# Designing a minibinder against a four helix bundle protein

The target was a four helix bundle protein from Candidatus Kerfeldbacteria.

Target sequence: MKEFKNYKDLDIWKKSFAFGLMIFDLCKKIPDNSVNRVLINQIIRSVTSIAGNIAEGSGASTKKDFINYLNNARKSAIETDNWRVFIFKTNQIASSSKEMLKAKSEEIIRILTTIIKNSKK

Starting binder sequence: SLKELLKRIKELDPSKSARENLRELAELAEKTKEKAKKINKDKGDVVELLINAMEDNLRSNIPERELRKRVRSMQYFLMGLVEAVIEEEEEAEQ

All structures and outcomes here were computed, and no affinity was measured.

## Histidine in place of Met74

With histidine in place of Met74, in binder helix 4, the design scored level with the starting binder, which remained the baseline. Methionine only grazed the target's Thr48, and histidine grazed Thr48 and Arg45, so neither appeared to contribute much.

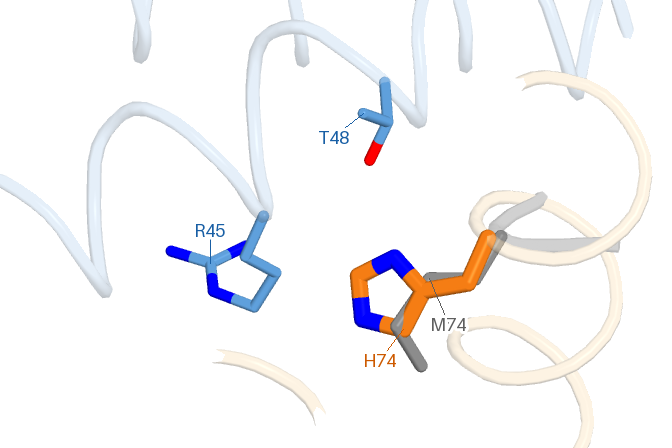
Histidine (orange) in place of Met74 (gray), with the target's Arg45 and Thr48 (blue). In every panel, a dashed line is a polar contact in that particular model; only those that persist from model to model count as bonds in the text.

## Valine in place of Leu49

Valine in place of Leu49, in binder helix 3, left predicted affinity about the same and was not kept. The smaller side chain still lay against the target's Phe24 but exchanged Lys28 for Ile44. The binder's Asp45 formed a salt bridge with Lys28, perhaps compensating.

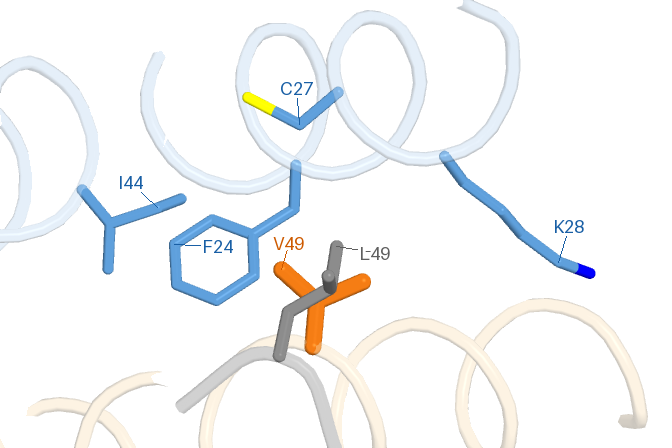
Valine in place of Leu49, near the target's Phe24, Lys28 and Ile44.

## Threonine in place of Glu83

Threonine in place of Glu83, in binder helix 4, made little difference to the prediction, and the baseline stood. A hydrogen bond to the target's Lys8 replaced the salt bridge, suggesting that a neutral polar partner sufficed.

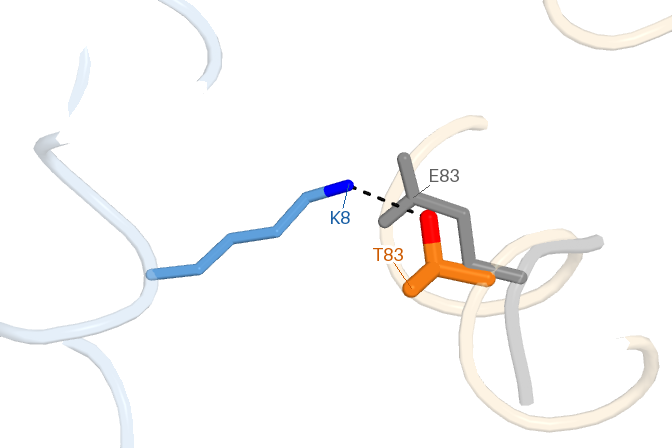
Threonine in place of Glu83, beside the target's Lys8.

## Asparagine in place of Asp42 and glutamate in place of Asp45

With asparagine in place of Asp42 and glutamate in place of Asp45, both in binder helix 3, the modelled interface improved, and this design became the baseline. Asp42 had formed a salt bridge with the target's Lys28, whereas Asn42 hydrogen-bonded to both Lys28 and Asp25. Asp45 had scarcely reached Lys28, but the longer glutamate lay against it and took over the salt bridge. Unlike aspartate, an amide can donate a hydrogen bond to a carboxylate, which may have helped, although the gain could not be assigned to either substitution alone.

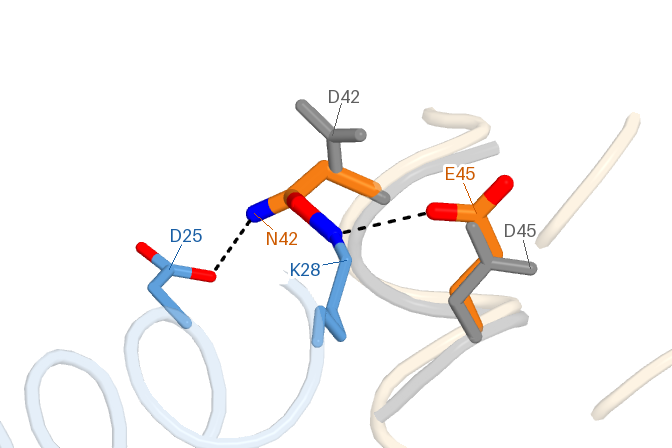
Asparagine in place of Asp42 and glutamate in place of Asp45, with the target's Asp25 and Lys28.

## Asparagine in place of Arg70

Asparagine in place of Arg70, in binder helix 4, came out even with the baseline and was set aside. It preserved contact with the target's Arg45 while removing a close pairing of positive charges, and the binder's Ser73 gained a hydrogen bond to the target's Ser49. The repulsion had apparently cost little.

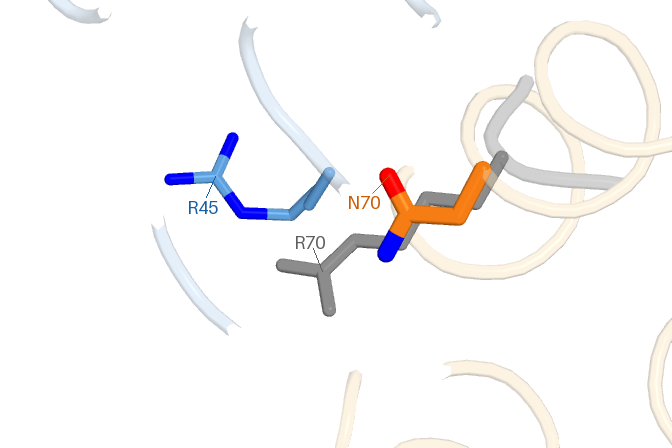
Asparagine in place of Arg70, beside the target's Arg45.

## Leucine in place of Glu45

Predicted affinity decreased with leucine in place of the binder's Glu45, so glutamate stayed. Leucine still rested on the target's Lys28 but could not form a salt bridge, and the binder's Asn42 lost its hydrogen bond to Asp25. These polar losses seemingly outweighed new contacts with the target's Ile44 and Ser49.

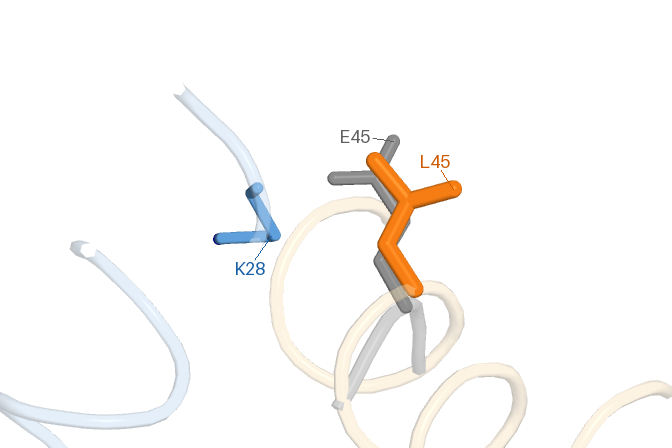
Leucine in place of Glu45, beside the target's Lys28.

## Tryptophan in place of Arg70

A design with tryptophan in place of the binder's Arg70 scored about the same as the baseline and was not adopted. Tryptophan lay against the target's Arg45 without arginine's like charge, hydrogen-bonding to its backbone and to Thr48. However, the binder's Tyr76 and Phe77 lost contact with the target's Gly52 and Leu21, respectively, possibly cancelling the gains.

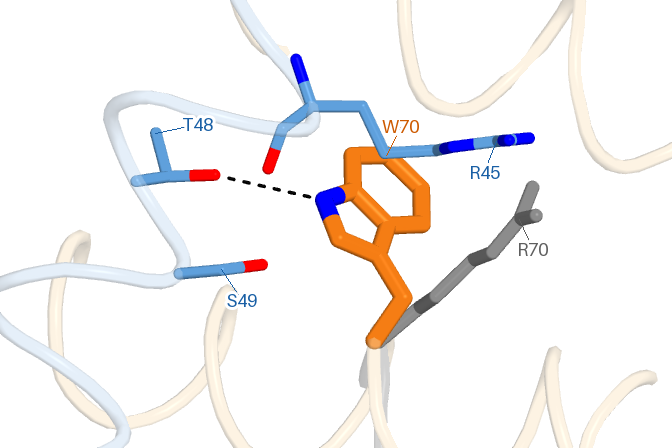
Tryptophan in place of Arg70, near the target's Arg45, Thr48 and Ser49.

## Lysine in place of Arg72

Lysine in place of Arg72, in binder helix 4, left the modelled interaction essentially unchanged, and arginine was retained. Lysine touched the target's Glu56 without reproducing arginine's salt bridge, which therefore looked dispensable.

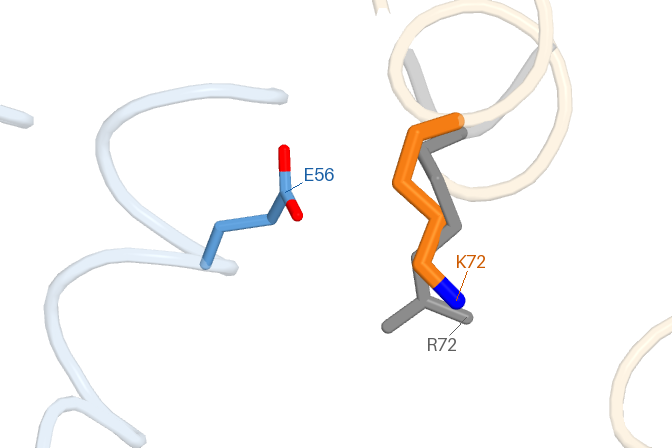
Lysine in place of Arg72, beside the target's Glu56.

## Isoleucine in place of Leu50 and serine in place of Leu81

With isoleucine in place of Leu50 in binder helix 3 and serine in place of Leu81 in helix 4, the modelled interface deteriorated sharply, and both were discarded. Isoleucine maintained leucine's contact with the target's Phe24, but the small, polar serine hardly reached Phe17, which Leu81 had covered. Contacts with the target's Lys8, Asp25 and Lys28 also disappeared elsewhere. Uncovering Phe17 was a plausible cause, though neither substitution was tested alone.

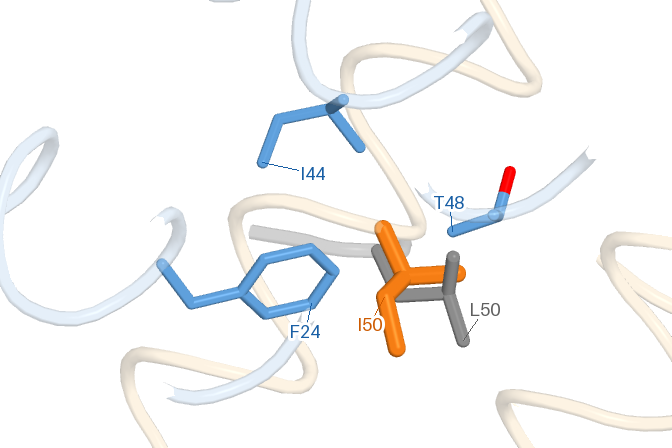
Isoleucine in place of Leu50, near the target's Phe24, Ile44 and Thr48.

## Methionine in place of Phe77

Methionine in place of Phe77, in binder helix 4, came out behind in the prediction and was dropped. The phenyl ring had spanned the target's Phe17, Gly20, Leu21, Phe24 and Thr48, whereas methionine missed Gly20 and Leu21. Although the binder's Leu81 picked up Leu21, the flexible chain probably fitted this largely hydrophobic patch less well.

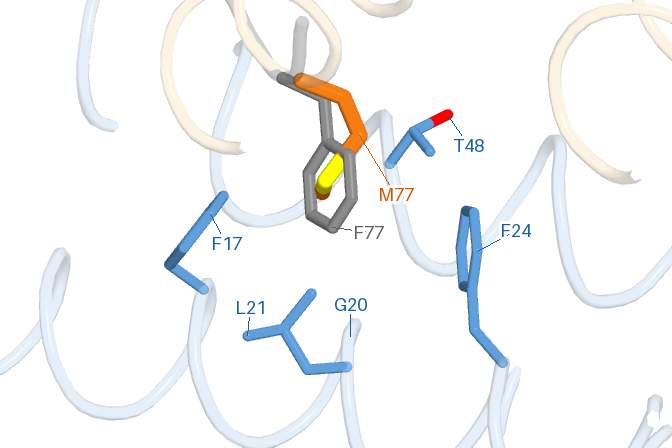
Methionine in place of Phe77, among the target's Phe17, Gly20, Leu21, Phe24 and Thr48.

## Histidine in place of Ser73

Predicted affinity increased with histidine in place of Ser73, in binder helix 4, making this the new baseline. Serine had rested on the target's Thr48. Histidine instead lay against Ser49 and Gly52 and hydrogen-bonded to Ser49 and Glu56. Its ring, offering both surface and polar nitrogens, apparently more than repaid the contacts that the binder's Tyr76 lost with Gly52 and Glu56.

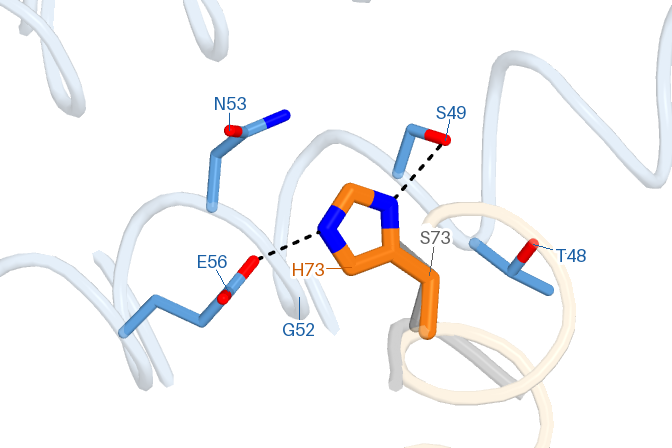
Histidine in place of Ser73, near the target's Thr48, Ser49, Gly52 and Glu56.

## Tryptophan in place of Phe77

The modelled interaction got weaker with tryptophan in place of the binder's Phe77, and phenylalanine stayed. Tryptophan kept all of phenylalanine's partners and added a hydrogen bond to the backbone of the target's Thr48, but the binder's Leu50 lost contact with Phe24. The larger ring may have disturbed neighboring packing, so this site seemed to reward fit over size.

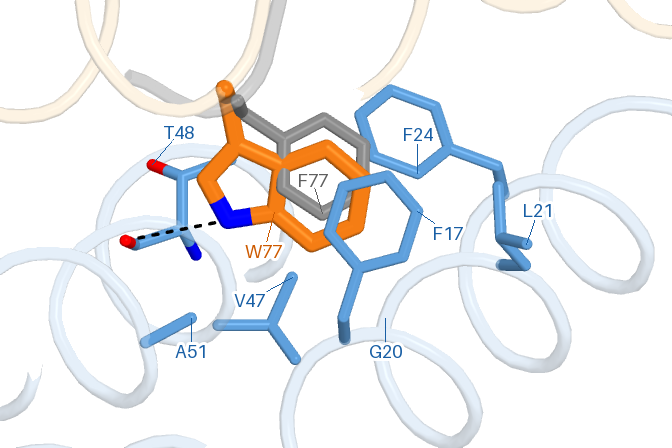
Tryptophan in place of Phe77, among the target's Phe17, Gly20, Leu21, Phe24 and Thr48.

## Glycine in place of His73

Glycine in place of the binder's His73 scored below the baseline and was not kept. Lacking a side chain, it lost the hydrogen bonds to the target's Ser49 and Glu56 and only skimmed the surface, supporting the inference that the ring's contacts mattered. Glycine also tends to destabilize helices.

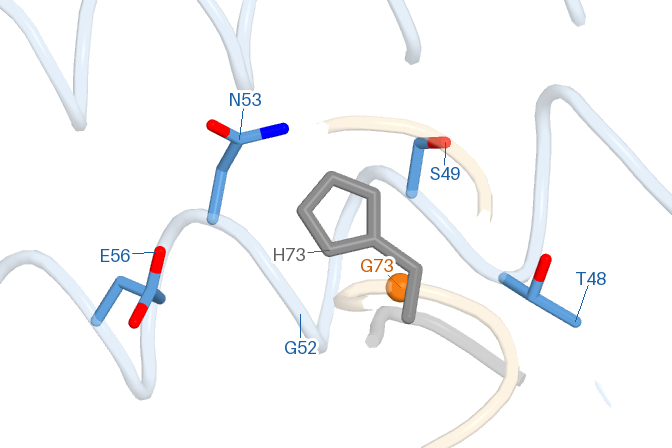
Glycine in place of His73, near the target's Ser49, Gly52 and Glu56.

## Lysine in place of Glu83

With lysine in place of the binder's Glu83, predicted affinity decreased, so the baseline was unchanged. The salt bridge with the target's Lys8 gave way to neighboring positive charges, despite new contact with Phe4. Since neutral threonine had been tolerated, repulsion was a likelier explanation than loss of the bridge.

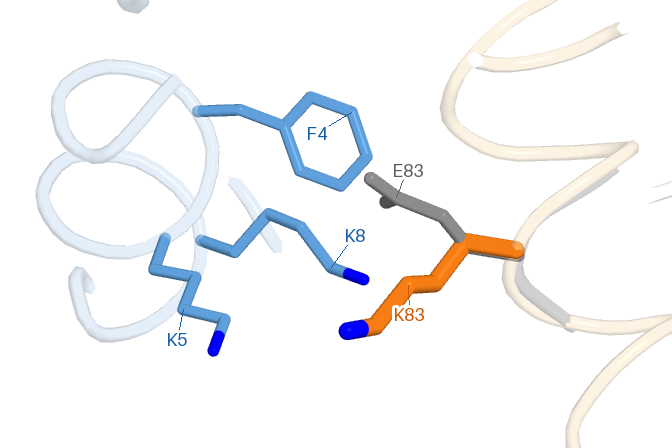
Lysine in place of Glu83, near the target's Phe4, Lys5 and Lys8.

## Asparagine in place of Arg72

Asparagine in place of the binder's Arg72 neither helped nor hurt appreciably in the prediction, and was not carried forward. A hydrogen bond to the target's Glu56 replaced the salt bridge, again suggesting that this charge pair was optional.

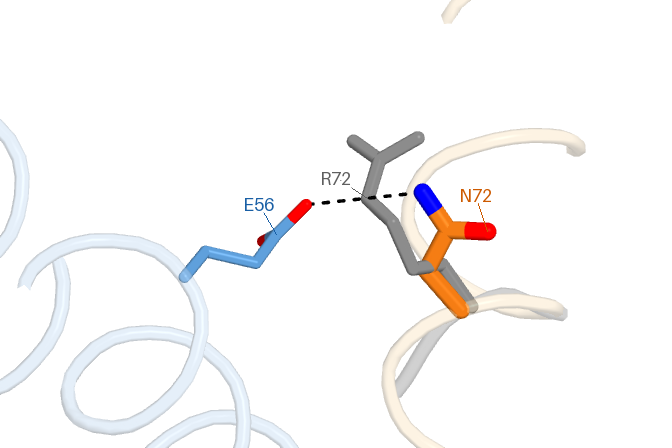
Asparagine in place of Arg72, beside the target's Glu56.

## Isoleucine in place of Gly80

The modelled interface deteriorated with isoleucine in place of Gly80, in binder helix 4, and glycine was retained. Glycine had only brushed the target's Phe17, while isoleucine pressed against both Phe17 and Trp13. Yet the binder's Leu81 lost Phe17, Glu45 lost its packing against Lys28, and Asn42 lost its bond to Asp25. The added bulk may have shifted the binder on the target.

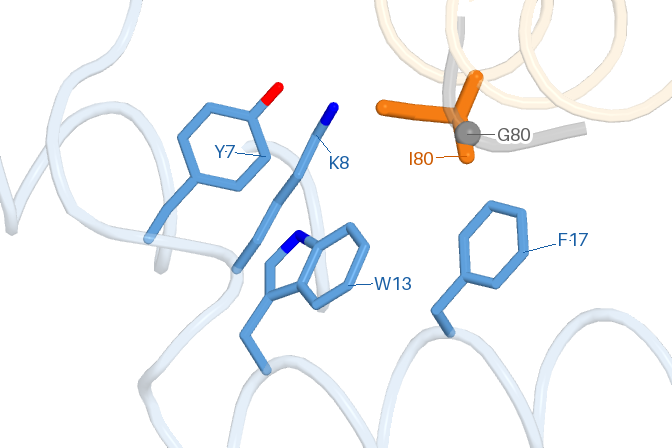
Isoleucine in place of Gly80, near the target's Trp13 and Phe17.

## Isoleucine in place of Tyr76

Isoleucine in place of Tyr76, in binder helix 4, came out ahead in the prediction and became the baseline. Both side chains lay against the target's Tyr7 and Ala55, so the contacts did not explain the gain. A compact hydrophobic residue may simply have fitted better alongside the binder's His73.

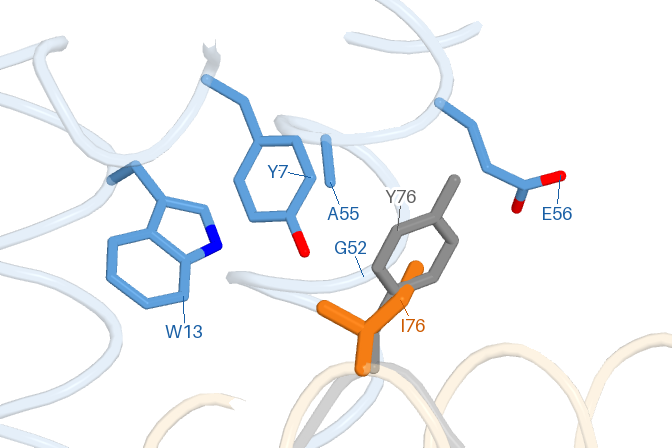
Isoleucine in place of Tyr76, near the target's Tyr7, Trp13, Gly52, Ala55 and Glu56.

## The resulting design

The best design carried Asn42, Glu45, His73 and Ile76. It scored far above the starting binder, and its interface was predicted with confidence.

Final binder sequence: SLKELLKRIKELDPSKSARENLRELAELAEKTKEKAKKINKNKGEVVELLINAMEDNLRSNIPERELRKRVRHMQIFLMGLVEAVIEEEEEAEQ

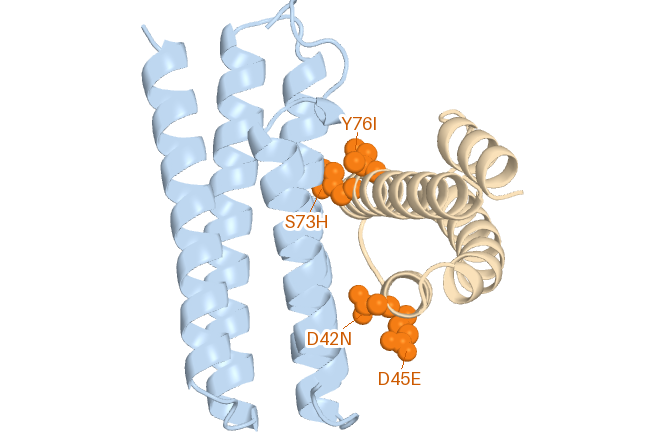
The final complex, with the target in pale blue, the binder in pale orange and the substituted side chains as orange spheres.

## What the predictions favored for this target

The predictions favored hydrophobic coverage of the target's Phe17, Leu21 and Phe24. Binder Phe77 spanned this patch and outperformed both methionine and tryptophan, with Val46, Leu49 and Leu50 against Phe24 and Leu81 against Phe17. Nearby, isoleucine was preferred to tyrosine at binder position 76, facing the target's Tyr7 and Ala55.

Around this patch, the models favored polar side chains that reached their partners: binder Asn42 together with Glu45 for the target's Asp25 and Lys28, and His73 for Ser49 and Glu56. Binder position 83 accepted glutamate or threonine opposite Lys8, while positions 70, 72 and 74 tolerated every substitution tried.

The predictions argued against leucine at binder position 45, glycine at 73, isoleucine's bulk at 80 and a positive charge at 83, and strongly against combining Ile50 with Ser81. New contacts often brought no predicted benefit when established ones were lost elsewhere.